Designing an antibody against a HIT domain-containing protein

The target is a HIT domain-containing protein from Alteromonadaceae: MFSLHPQLAKDSTFVCDLELCQLRLINDASYPWCILVPKKEGTVEVTDLTAKEYHQLQLESLQLTRVMQTLFTPKKMNIASLGNMVPQLHVHHIARYESDPAWPRPVWGQASMTVYEEHALKECVSALKSACYSRSFNTSFTRW

The starting antibody Fv, with its heavy chain (HC) and light chain (LC) each numbered sequentially: VH: EVQLVESGGGLVQPGGSLRLSCAASGFTFNILSLHWVRQAPGKGLEWVGLINHKYPYTIYDPKFQDRATISADNSKNTAYLQMNSLRAEDTAVYYCARLTITPSIYWGQGTLVTVSS VL: DIQMTQSPSSLSASVGDRVTITCRASRDLFNILNWYQQKPGKAPKVLIYYIDNLAEGVPSRFSGSGSGTDYTLTISSLQPEDFATYYCLQYYSSPYTFGQGTKVEIK

This is the structural model for those sequences.
Amino acid sequence: MFSLHPQLAKDSTFVCDLELCQLRLINDASYPWCILVPKKEGTVEVTDLTAKEYHQLQLESLQLTRVMQTLFTPKKMNIASLGNMVPQLHVHHIARYESDPAWPRPVWGQASMTVYEEHALKECVSALKSACYSRSFNTSFTRW
Amino acid sequence: EVQLVESGGGLVQPGGSLRLSCAASGFTFNILSLHWVRQAPGKGLEWVGLINHKYPYTIYDPKFQDRATISADNSKNTAYLQMNSLRAEDTAVYYCARLTITPSIYWGQGTLVTVSS
Amino acid sequence: DIQMTQSPSSLSASVGDRVTITCRASRDLFNILNWYQQKPGKAPKVLIYYIDNLAEGVPSRFSGSGSGTDYTLTISSLQPEDFATYYCLQYYSSPYTFGQGTKVEIK
Repeated sequence: MFSLHPQLAKDSTFVCDLELCQLRLINDASYPWCILVPKKEGTVEVTDLTAKEYHQLQLESLQLTRVMQTLFTPKKMNIASLGNMVPQLHVHHIARYESDPAWPRPVWGQASMTVYEEHALKECVSALKSACYSRSFNTSFTRW
Repeated sequence: EVQLVESGGGLVQPGGSLRLSCAASGFTFNILSLHWVRQAPGKGLEWVGLINHKYPYTIYDPKFQDRATISADNSKNTAYLQMNSLRAEDTAVYYCARLTITPSIYWGQGTLVTVSS
Repeated sequence: DIQMTQSPSSLSASVGDRVTITCRASRDLFNILNWYQQKPGKAPKVLIYYIDNLAEGVPSRFSGSGSGTDYTLTISSLQPEDFATYYCLQYYSSPYTFGQGTKVEIK
């Protein structure tokens, strides 16, 4: 039984389900910021995934990165896992700009968040969801 | 309810400048990019560049880099394309668009720019 | 810059014909390609995004396919209202580039 950690549920908005991961948008409008959360109970480290599951995670991460690049046109993508506060495995994907509040530093340790305006949140989720449900978003190389 | 309406086209002399406007009806959020695309009479579509209003960030086709500026005024819900050093080959219909990913794909009706003496 | 080569540049076909238009990229697009239809005197409109997803309101006779560098738009049974020019767009890498267009004429 997969259960999303309460802090991740509080800090993000559901976007869509992928084959392995749940895609969520972090509730900080300062950056286009997504997380992938593998839908496997008890997963706290990448080593809790089988080799096949790890490959699937990487495929979903690759496709999400491409989607975010086309939607948000960032200077750089940051991709990271940090589990010290929330141990459930989740992989951050953050679009970065030279003008963003933390540039050139990682976004962690910033003092404040910006709340999404409701319409902006819905538009962002809708755009991400639309890309995720594309037939060409199938990223499993084991099924060609 | 979302519409994009271009304006500011017209006749201009070679070497002149022109500023085109793209007014959004309804609320345009800056998190997704707005694009300028042009089409010379009888020719195909050509991408000019984009703006992301939020961060703000612009990207241009290198052919226009030194003489085009894309900007926005969020208080007027309007984006702009400034073109300088115009030539006859810049004669085209200019469109603004939310170009690439649904649900946000909209095109304006276009505004004609004619460059001739 | 990614070059987009669209073929044919024009075609004539009868109502009911199957029509195929291809777009070839100078490098892998990773399926980041859309198709647009433009009727004379009108702004373009999206038909297909991410190579094979029909935009809202687009008839099911339109379909897209492809991968890598080769992409195809198919009209399974051409209708009189499909008289238009069709463009592909790659938006994988800036500058974004359109194919040169394919004009479809009804016999």

Every structure and binding outcome here comes from computation, not experiment.

What happens with HC Tyr57Asn in CDR-H2 and HC Thr102Arg in CDR-H3?

Prediction: The pair is predicted to be neutral, so the starting design remains the reference for comparison. Like the tyrosine, HC Asn57 rests against target Tyr97, and it adds a hydrogen bond to the backbone of target Thr73. HC Arg102 only grazes the target, as the threonine does.

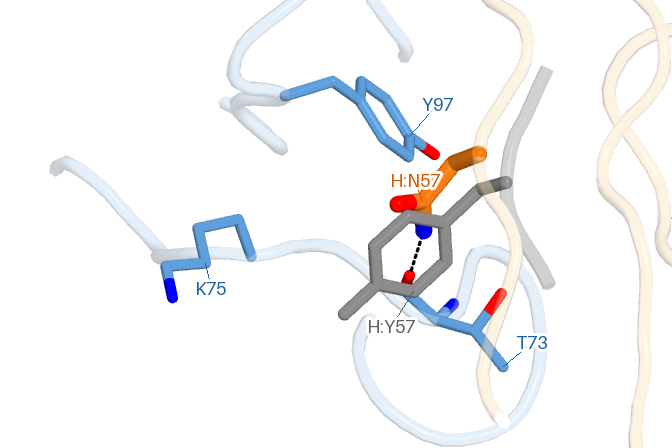
HC Tyr57Asn, with the old side chain in gray, the new one in orange, and target Thr73, Lys75 and Tyr97 in blue. Dashes in these pictures mark polar contacts in a single prediction; the description keeps to bonds found in a majority of the models.

How does a mutant with HC Ser33Asn in CDR-H1 and HC Arg98Glu in CDR-H3 fare?

Prediction: Predicted affinity holds steady, and neither change is kept. HC Asn33 hydrogen-bonds to target Thr73 and the backbone of target Leu71, which serine hardly reaches. Reversing the charge at HC 98 removes a salt bridge to target Glu123, so gain and loss may cancel.

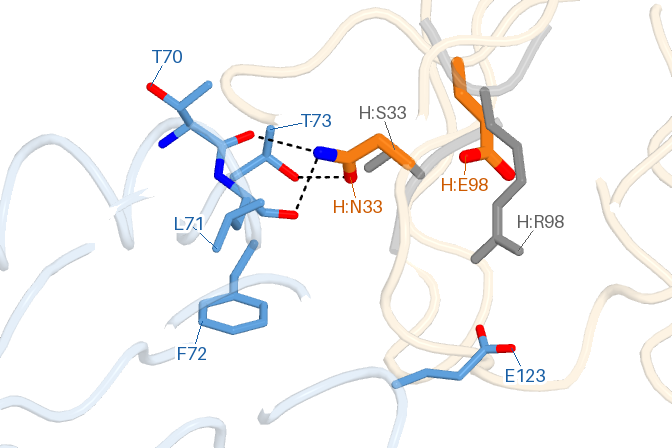
HC Ser33Asn and HC Arg98Glu, with target Leu71, Thr73 and Glu123.

What about HC Thr102Ser in CDR-H3 together with LC Asn31Tyr in CDR-L1?

Prediction: This mutant is predicted to be harmless but no better, and the reference stands. The backbone of HC Ser102 gains a hydrogen bond to target Ser130, and LC Tyr31 meets target Ser136 where asparagine has no lasting contact. Added contacts do not always improve a design.

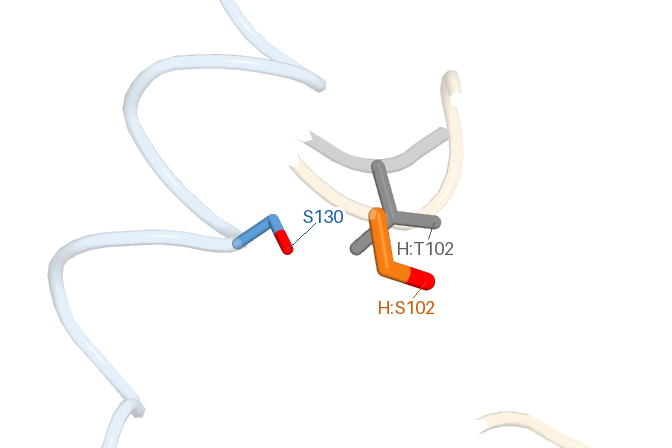
HC Thr102Ser beside target Ser130.

Does removing a hydroxyl in CDR-L2, through LC Tyr50Phe, matter?

Prediction: The change is predicted to be neutral and is not adopted. The hydrogen bond to target Ser136 survives because it uses the antibody's backbone. The new ring lies against target Ala131 and Ser134, while HC Leu32 loses contact with target Leu71.

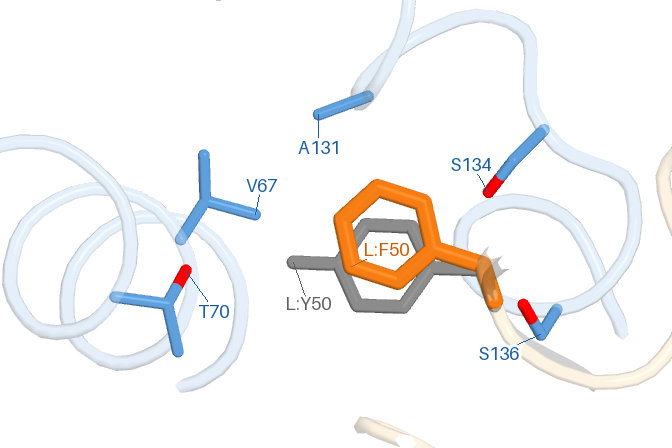
LC Tyr50Phe near target Ala131, Ser134 and Ser136.

What does the framework change LC Tyr49Ile do?

Prediction: Predicted affinity stays about level, and the reference keeps its tyrosine. Isoleucine has no hydroxyl and gives up the hydrogen bond to target Ser130. That bond may be worth little, or a new contact between LC Tyr50 and target Phe137 may compensate.

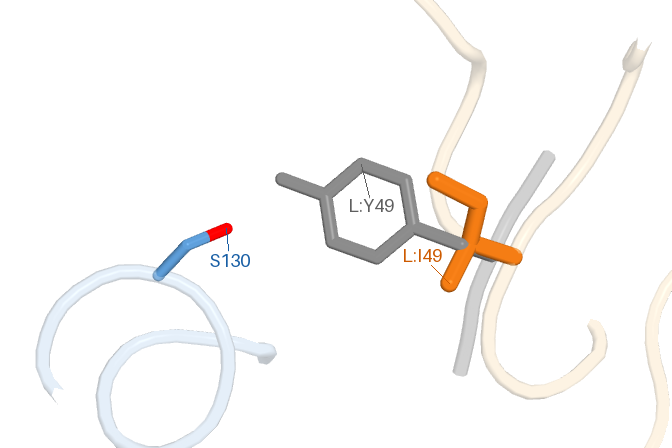
LC Tyr49Ile with target Ser130.

How does HC Lys54His in CDR-H2 play out?

Prediction: It is predicted to be neutral, so lysine stays. The shorter histidine only brushes target Ala29, on which lysine rests. Elsewhere, HC Ile59 and LC Tyr96 engage target Thr73 as contacts with target Leu71 and Phe72 drop away, which suggests an even trade.

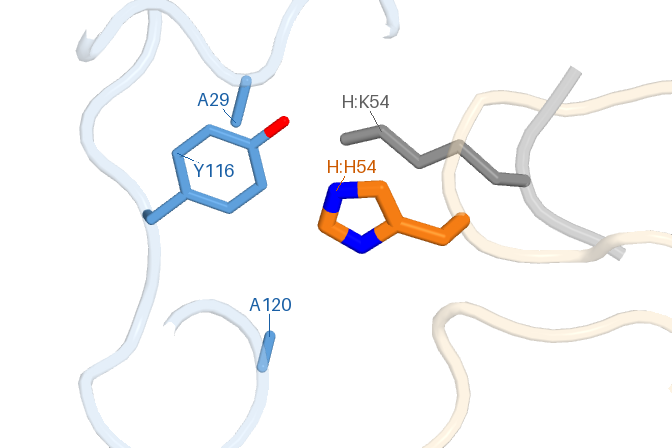
HC Lys54His among target Ala29, Tyr116 and Ala120.

What follows from combining HC Tyr57Arg in CDR-H2 with LC Ile32Leu in CDR-L1?

Prediction: Predicted affinity rises, and this mutant becomes the reference. HC Arg57 retains the contact with target Tyr97, reaches target Pro74 and hydrogen-bonds to the backbone of target Thr73. LC Leu32 largely lets go of target Thr70, which HC Thr100 now meets. Asparagine at HC 57 also bonds to that backbone without a gain, so arginine's longer reach may matter, though this mutant cannot separate its two changes.

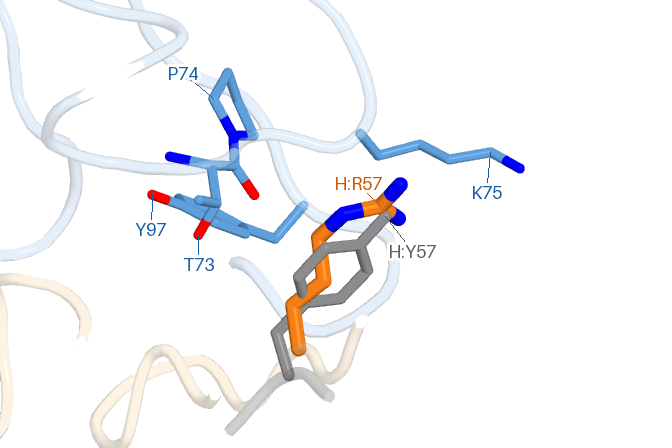
HC Tyr57Arg with target Thr73, Pro74, Lys75 and Tyr97.

What if CDR-L1 takes both LC Phe30Tyr and LC Leu32Val?

Prediction: Together they are predicted to diminish binding, and both are dropped. Either ring at LC 30 leans on target Arg66, but the shorter LC Val32 loses leucine's light touch there. HC Thr100 parts from target Thr70, and LC Tyr50 loses a hydrogen bond to target Gln63, so the cost may be indirect.

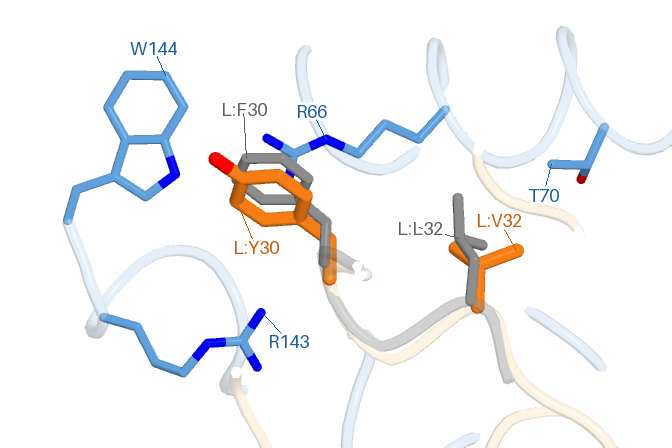
LC Phe30Tyr and LC Leu32Val, with target Arg66 and Thr70.

Where do HC Tyr55Phe in CDR-H2 and HC Pro103Gly in CDR-H3 lead?

Prediction: Predicted affinity falls, leaving the reference in place. HC Phe55 still sits against target Pro32 and Tyr97 but, lacking the hydroxyl, loses a hydrogen bond to the backbone of target Ala29. HC Gly103 trades proline's contact with target Ser126 for a backbone hydrogen bond to target Ser130. The missing hydroxyl or a floppier CDR-H3 could be responsible.

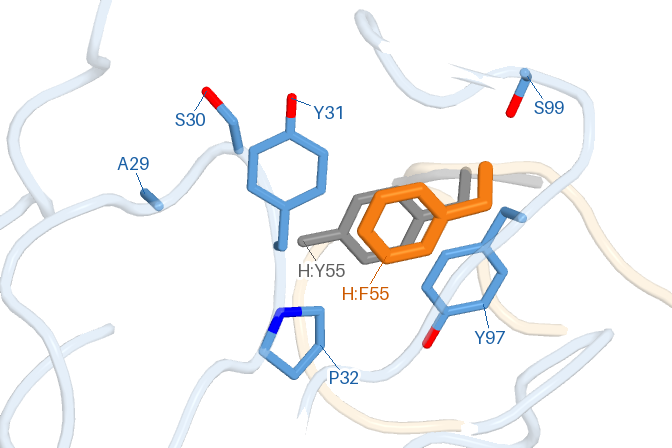
HC Tyr55Phe near target Ala29, Pro32, Tyr97 and Ser99.

What is the effect of HC Thr28Ser in CDR-H1?

Prediction: The change is predicted to be harmless, with no gain to carry forward. Threonine only skims target Glu117, His119 and Glu123, and serine skims just the last. The lost methyl group probably has little to do at this edge of the interface.

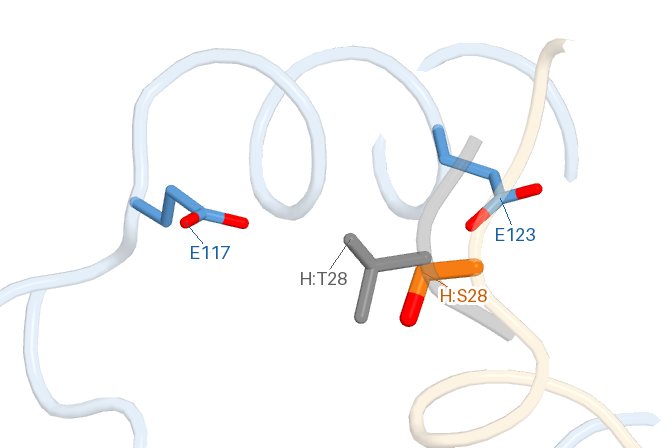
HC Thr28Ser with target Glu117 and Glu123.

How does the design respond to HC Arg57Asp in CDR-H2?

Prediction: Predicted affinity falls sharply, and arginine stays. Aspartate loses the hydrogen bond to the backbone of target Thr73 and the packing against target Pro74 and Tyr97. It is short and, unlike arginine or asparagine, its side chain cannot donate a hydrogen bond to a backbone carbonyl, which may explain the poor fit.

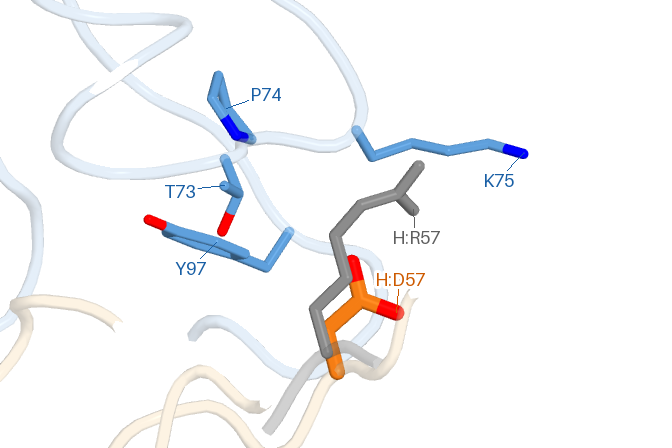
HC Arg57Asp with target Thr73, Pro74, Lys75 and Tyr97.

What comes of HC Gly26His in CDR-H1 plus HC Pro103Tyr in CDR-H3?

Prediction: The combination is predicted to be deleterious and is set aside. HC 26 scarcely meets target His119 either way, while HC Tyr103 keeps the contact with target Ser126 and adds target Glu123. These contacts do not explain the decline; the glycine or proline may help shape its loop.

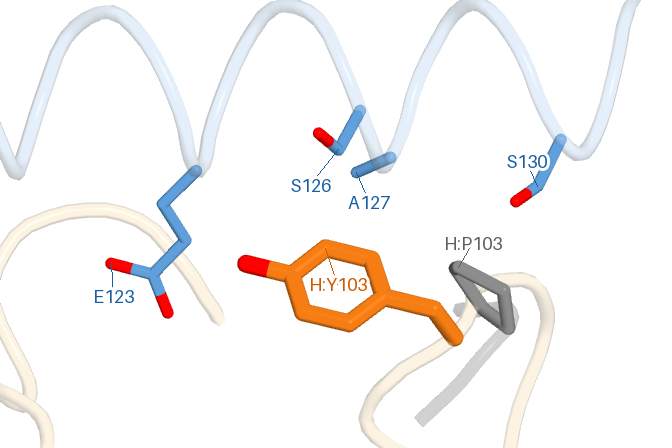
HC Pro103Tyr beside target Glu123, Ser126, Ala127 and Ser130.

And if HC Tyr55Thr in CDR-H2 is paired with LC Phe30Leu in CDR-L1?

Prediction: This mutant is predicted to be very harmful, so the reference holds. HC Thr55 keeps its contacts with target Tyr97 and Ser99 but loses target Pro32 and the hydrogen bond to target Ala29. LC Leu30 still rests on target Arg66. The drop exceeds that of the mutant carrying HC Phe55, hinting that the ring matters, although the accompanying changes differ.

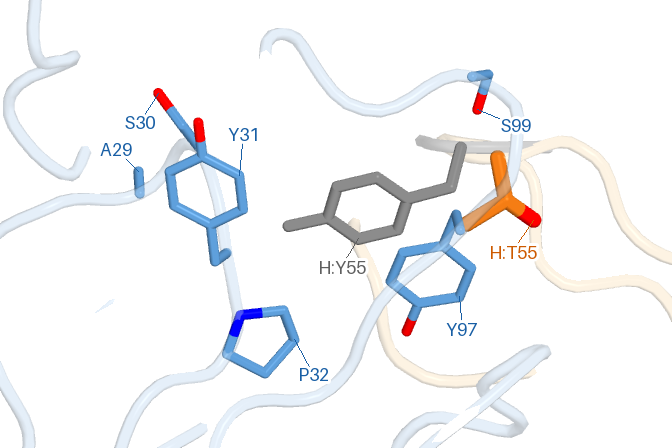
HC Tyr55Thr near target Ala29, Pro32, Tyr97 and Ser99.

What does HC Pro56Arg do in CDR-H2?

Prediction: It is predicted to boost binding and joins the reference. Arginine lies against target Ser99, which proline hardly reaches, and neighboring HC Arg57 gains packing against target Thr73. A longer side chain, a less constrained backbone or both may let the loop fit more closely.

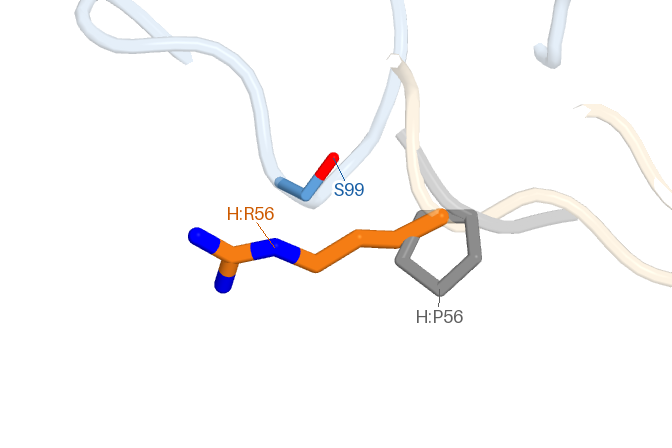
HC Pro56Arg beside target Ser99.

How does HC Arg57Trp, in the same loop, compare?

Prediction: Tryptophan is predicted to diminish binding and is not kept. It preserves the hydrogen bond to the backbone of target Thr73 and the contact with target Tyr97, and it meets target Lys75. However, it loses arginine's packing against target Thr73 and hydrogen bond to the backbone of target Pro74. A flexible side chain with several donors seems to suit this target loop better than a rigid ring.

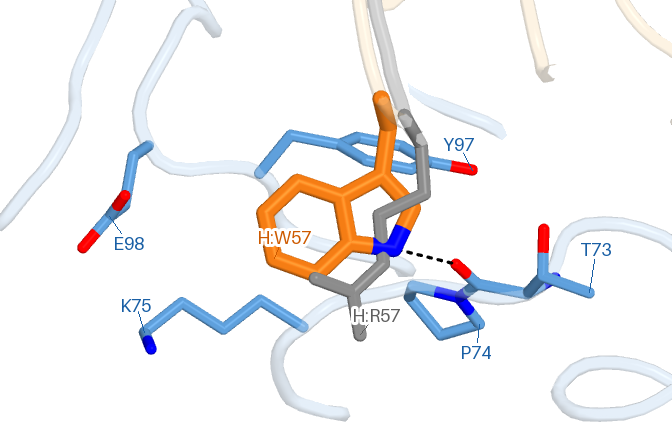
HC Arg57Trp with target Thr73, Pro74, Lys75 and Tyr97.

What results from HC Ile31Phe in CDR-H1 alongside LC Tyr91Val in CDR-L3?

Prediction: The pair is predicted to be beneficial, and both enter the reference. HC Phe31 stays on target Phe72 and exchanges target Tyr116 for the target helix residues Glu123, Cys124 and Ala127, while HC Leu32 loses its packing nearby. LC Val91 keeps its contact with target Thr70 and adds a hydrogen bond to it from its own backbone. The larger HC residue may fill space better, and the smaller LC residue may allow a closer approach, but neither is tested alone.

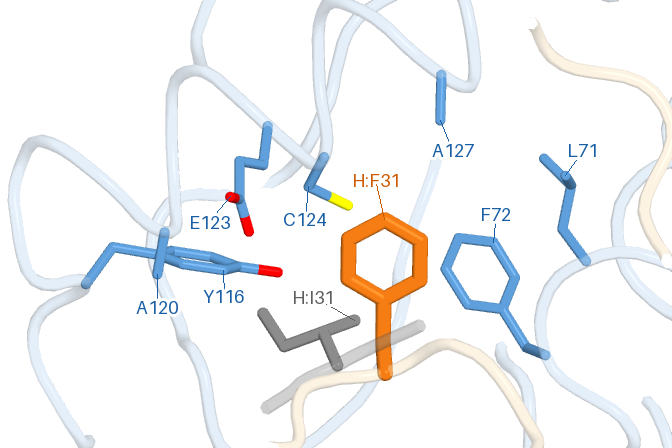
HC Ile31Phe among target Phe72, Tyr116, Glu123, Cys124 and Ala127.

This last reference is the best design overall, with a confidently modelled interface and predicted binding far better than at the start. It carries HC Ile31Phe, HC Pro56Arg, HC Tyr57Arg, LC Ile32Leu and LC Tyr91Val.

Its sequence is: VH: EVQLVESGGGLVQPGGSLRLSCAASGFTFNFLSLHWVRQAPGKGLEWVGLINHKYRRTIYDPKFQDRATISADNSKNTAYLQMNSLRAEDTAVYYCARLTITPSIYWGQGTLVTVSS VL: DIQMTQSPSSLSASVGDRVTITCRASRDLFNLLNWYQQKPGKAPKVLIYYIDNLAEGVPSRFSGSGSGTDYTLTISSLQPEDFATYYCLQVYSSPYTFGQGTKVEIK

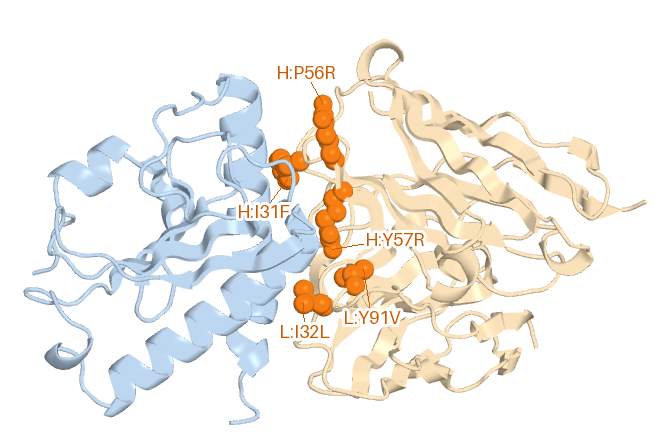
The final complex, with the target in pale blue, the antibody in pale orange and the side chains that differ from the start as orange spheres.

Against this target, the predictions favor a CDR-H2 that fits closely to the target loops bearing Pro32, Thr73, Pro74, Tyr97 and Ser99. The clearest support, from single changes, is for arginine at HC 56 and HC 57. Reach and hydrogen bonding seem likelier reasons than charge attraction, since HC Arg57 ends up near the positively charged target Lys75. Paired changes also point to keeping tyrosine at HC 55.

Along the target's helices, the favored design relies largely on hydrophobic side chains: HC Phe31 against target Phe72 and Cys124, HC Ile101 and LC Val91 against target Thr70, and LC Phe30, LC Leu32 and LC Tyr92 against target Arg66. Polar groups complete the interface, with LC Tyr50 hydrogen-bonding to target Gln63 and LC Asp52 forming a salt bridge with target Arg135. HC 28, HC 54, LC 49 and LC 50 tolerate the substitutions tried.

The predictions disfavor tryptophan and especially aspartate at HC 57. Less certainly, because the evidence comes from paired changes, they also argue against trimming HC Tyr55 or replacing HC Pro103 or LC Phe30.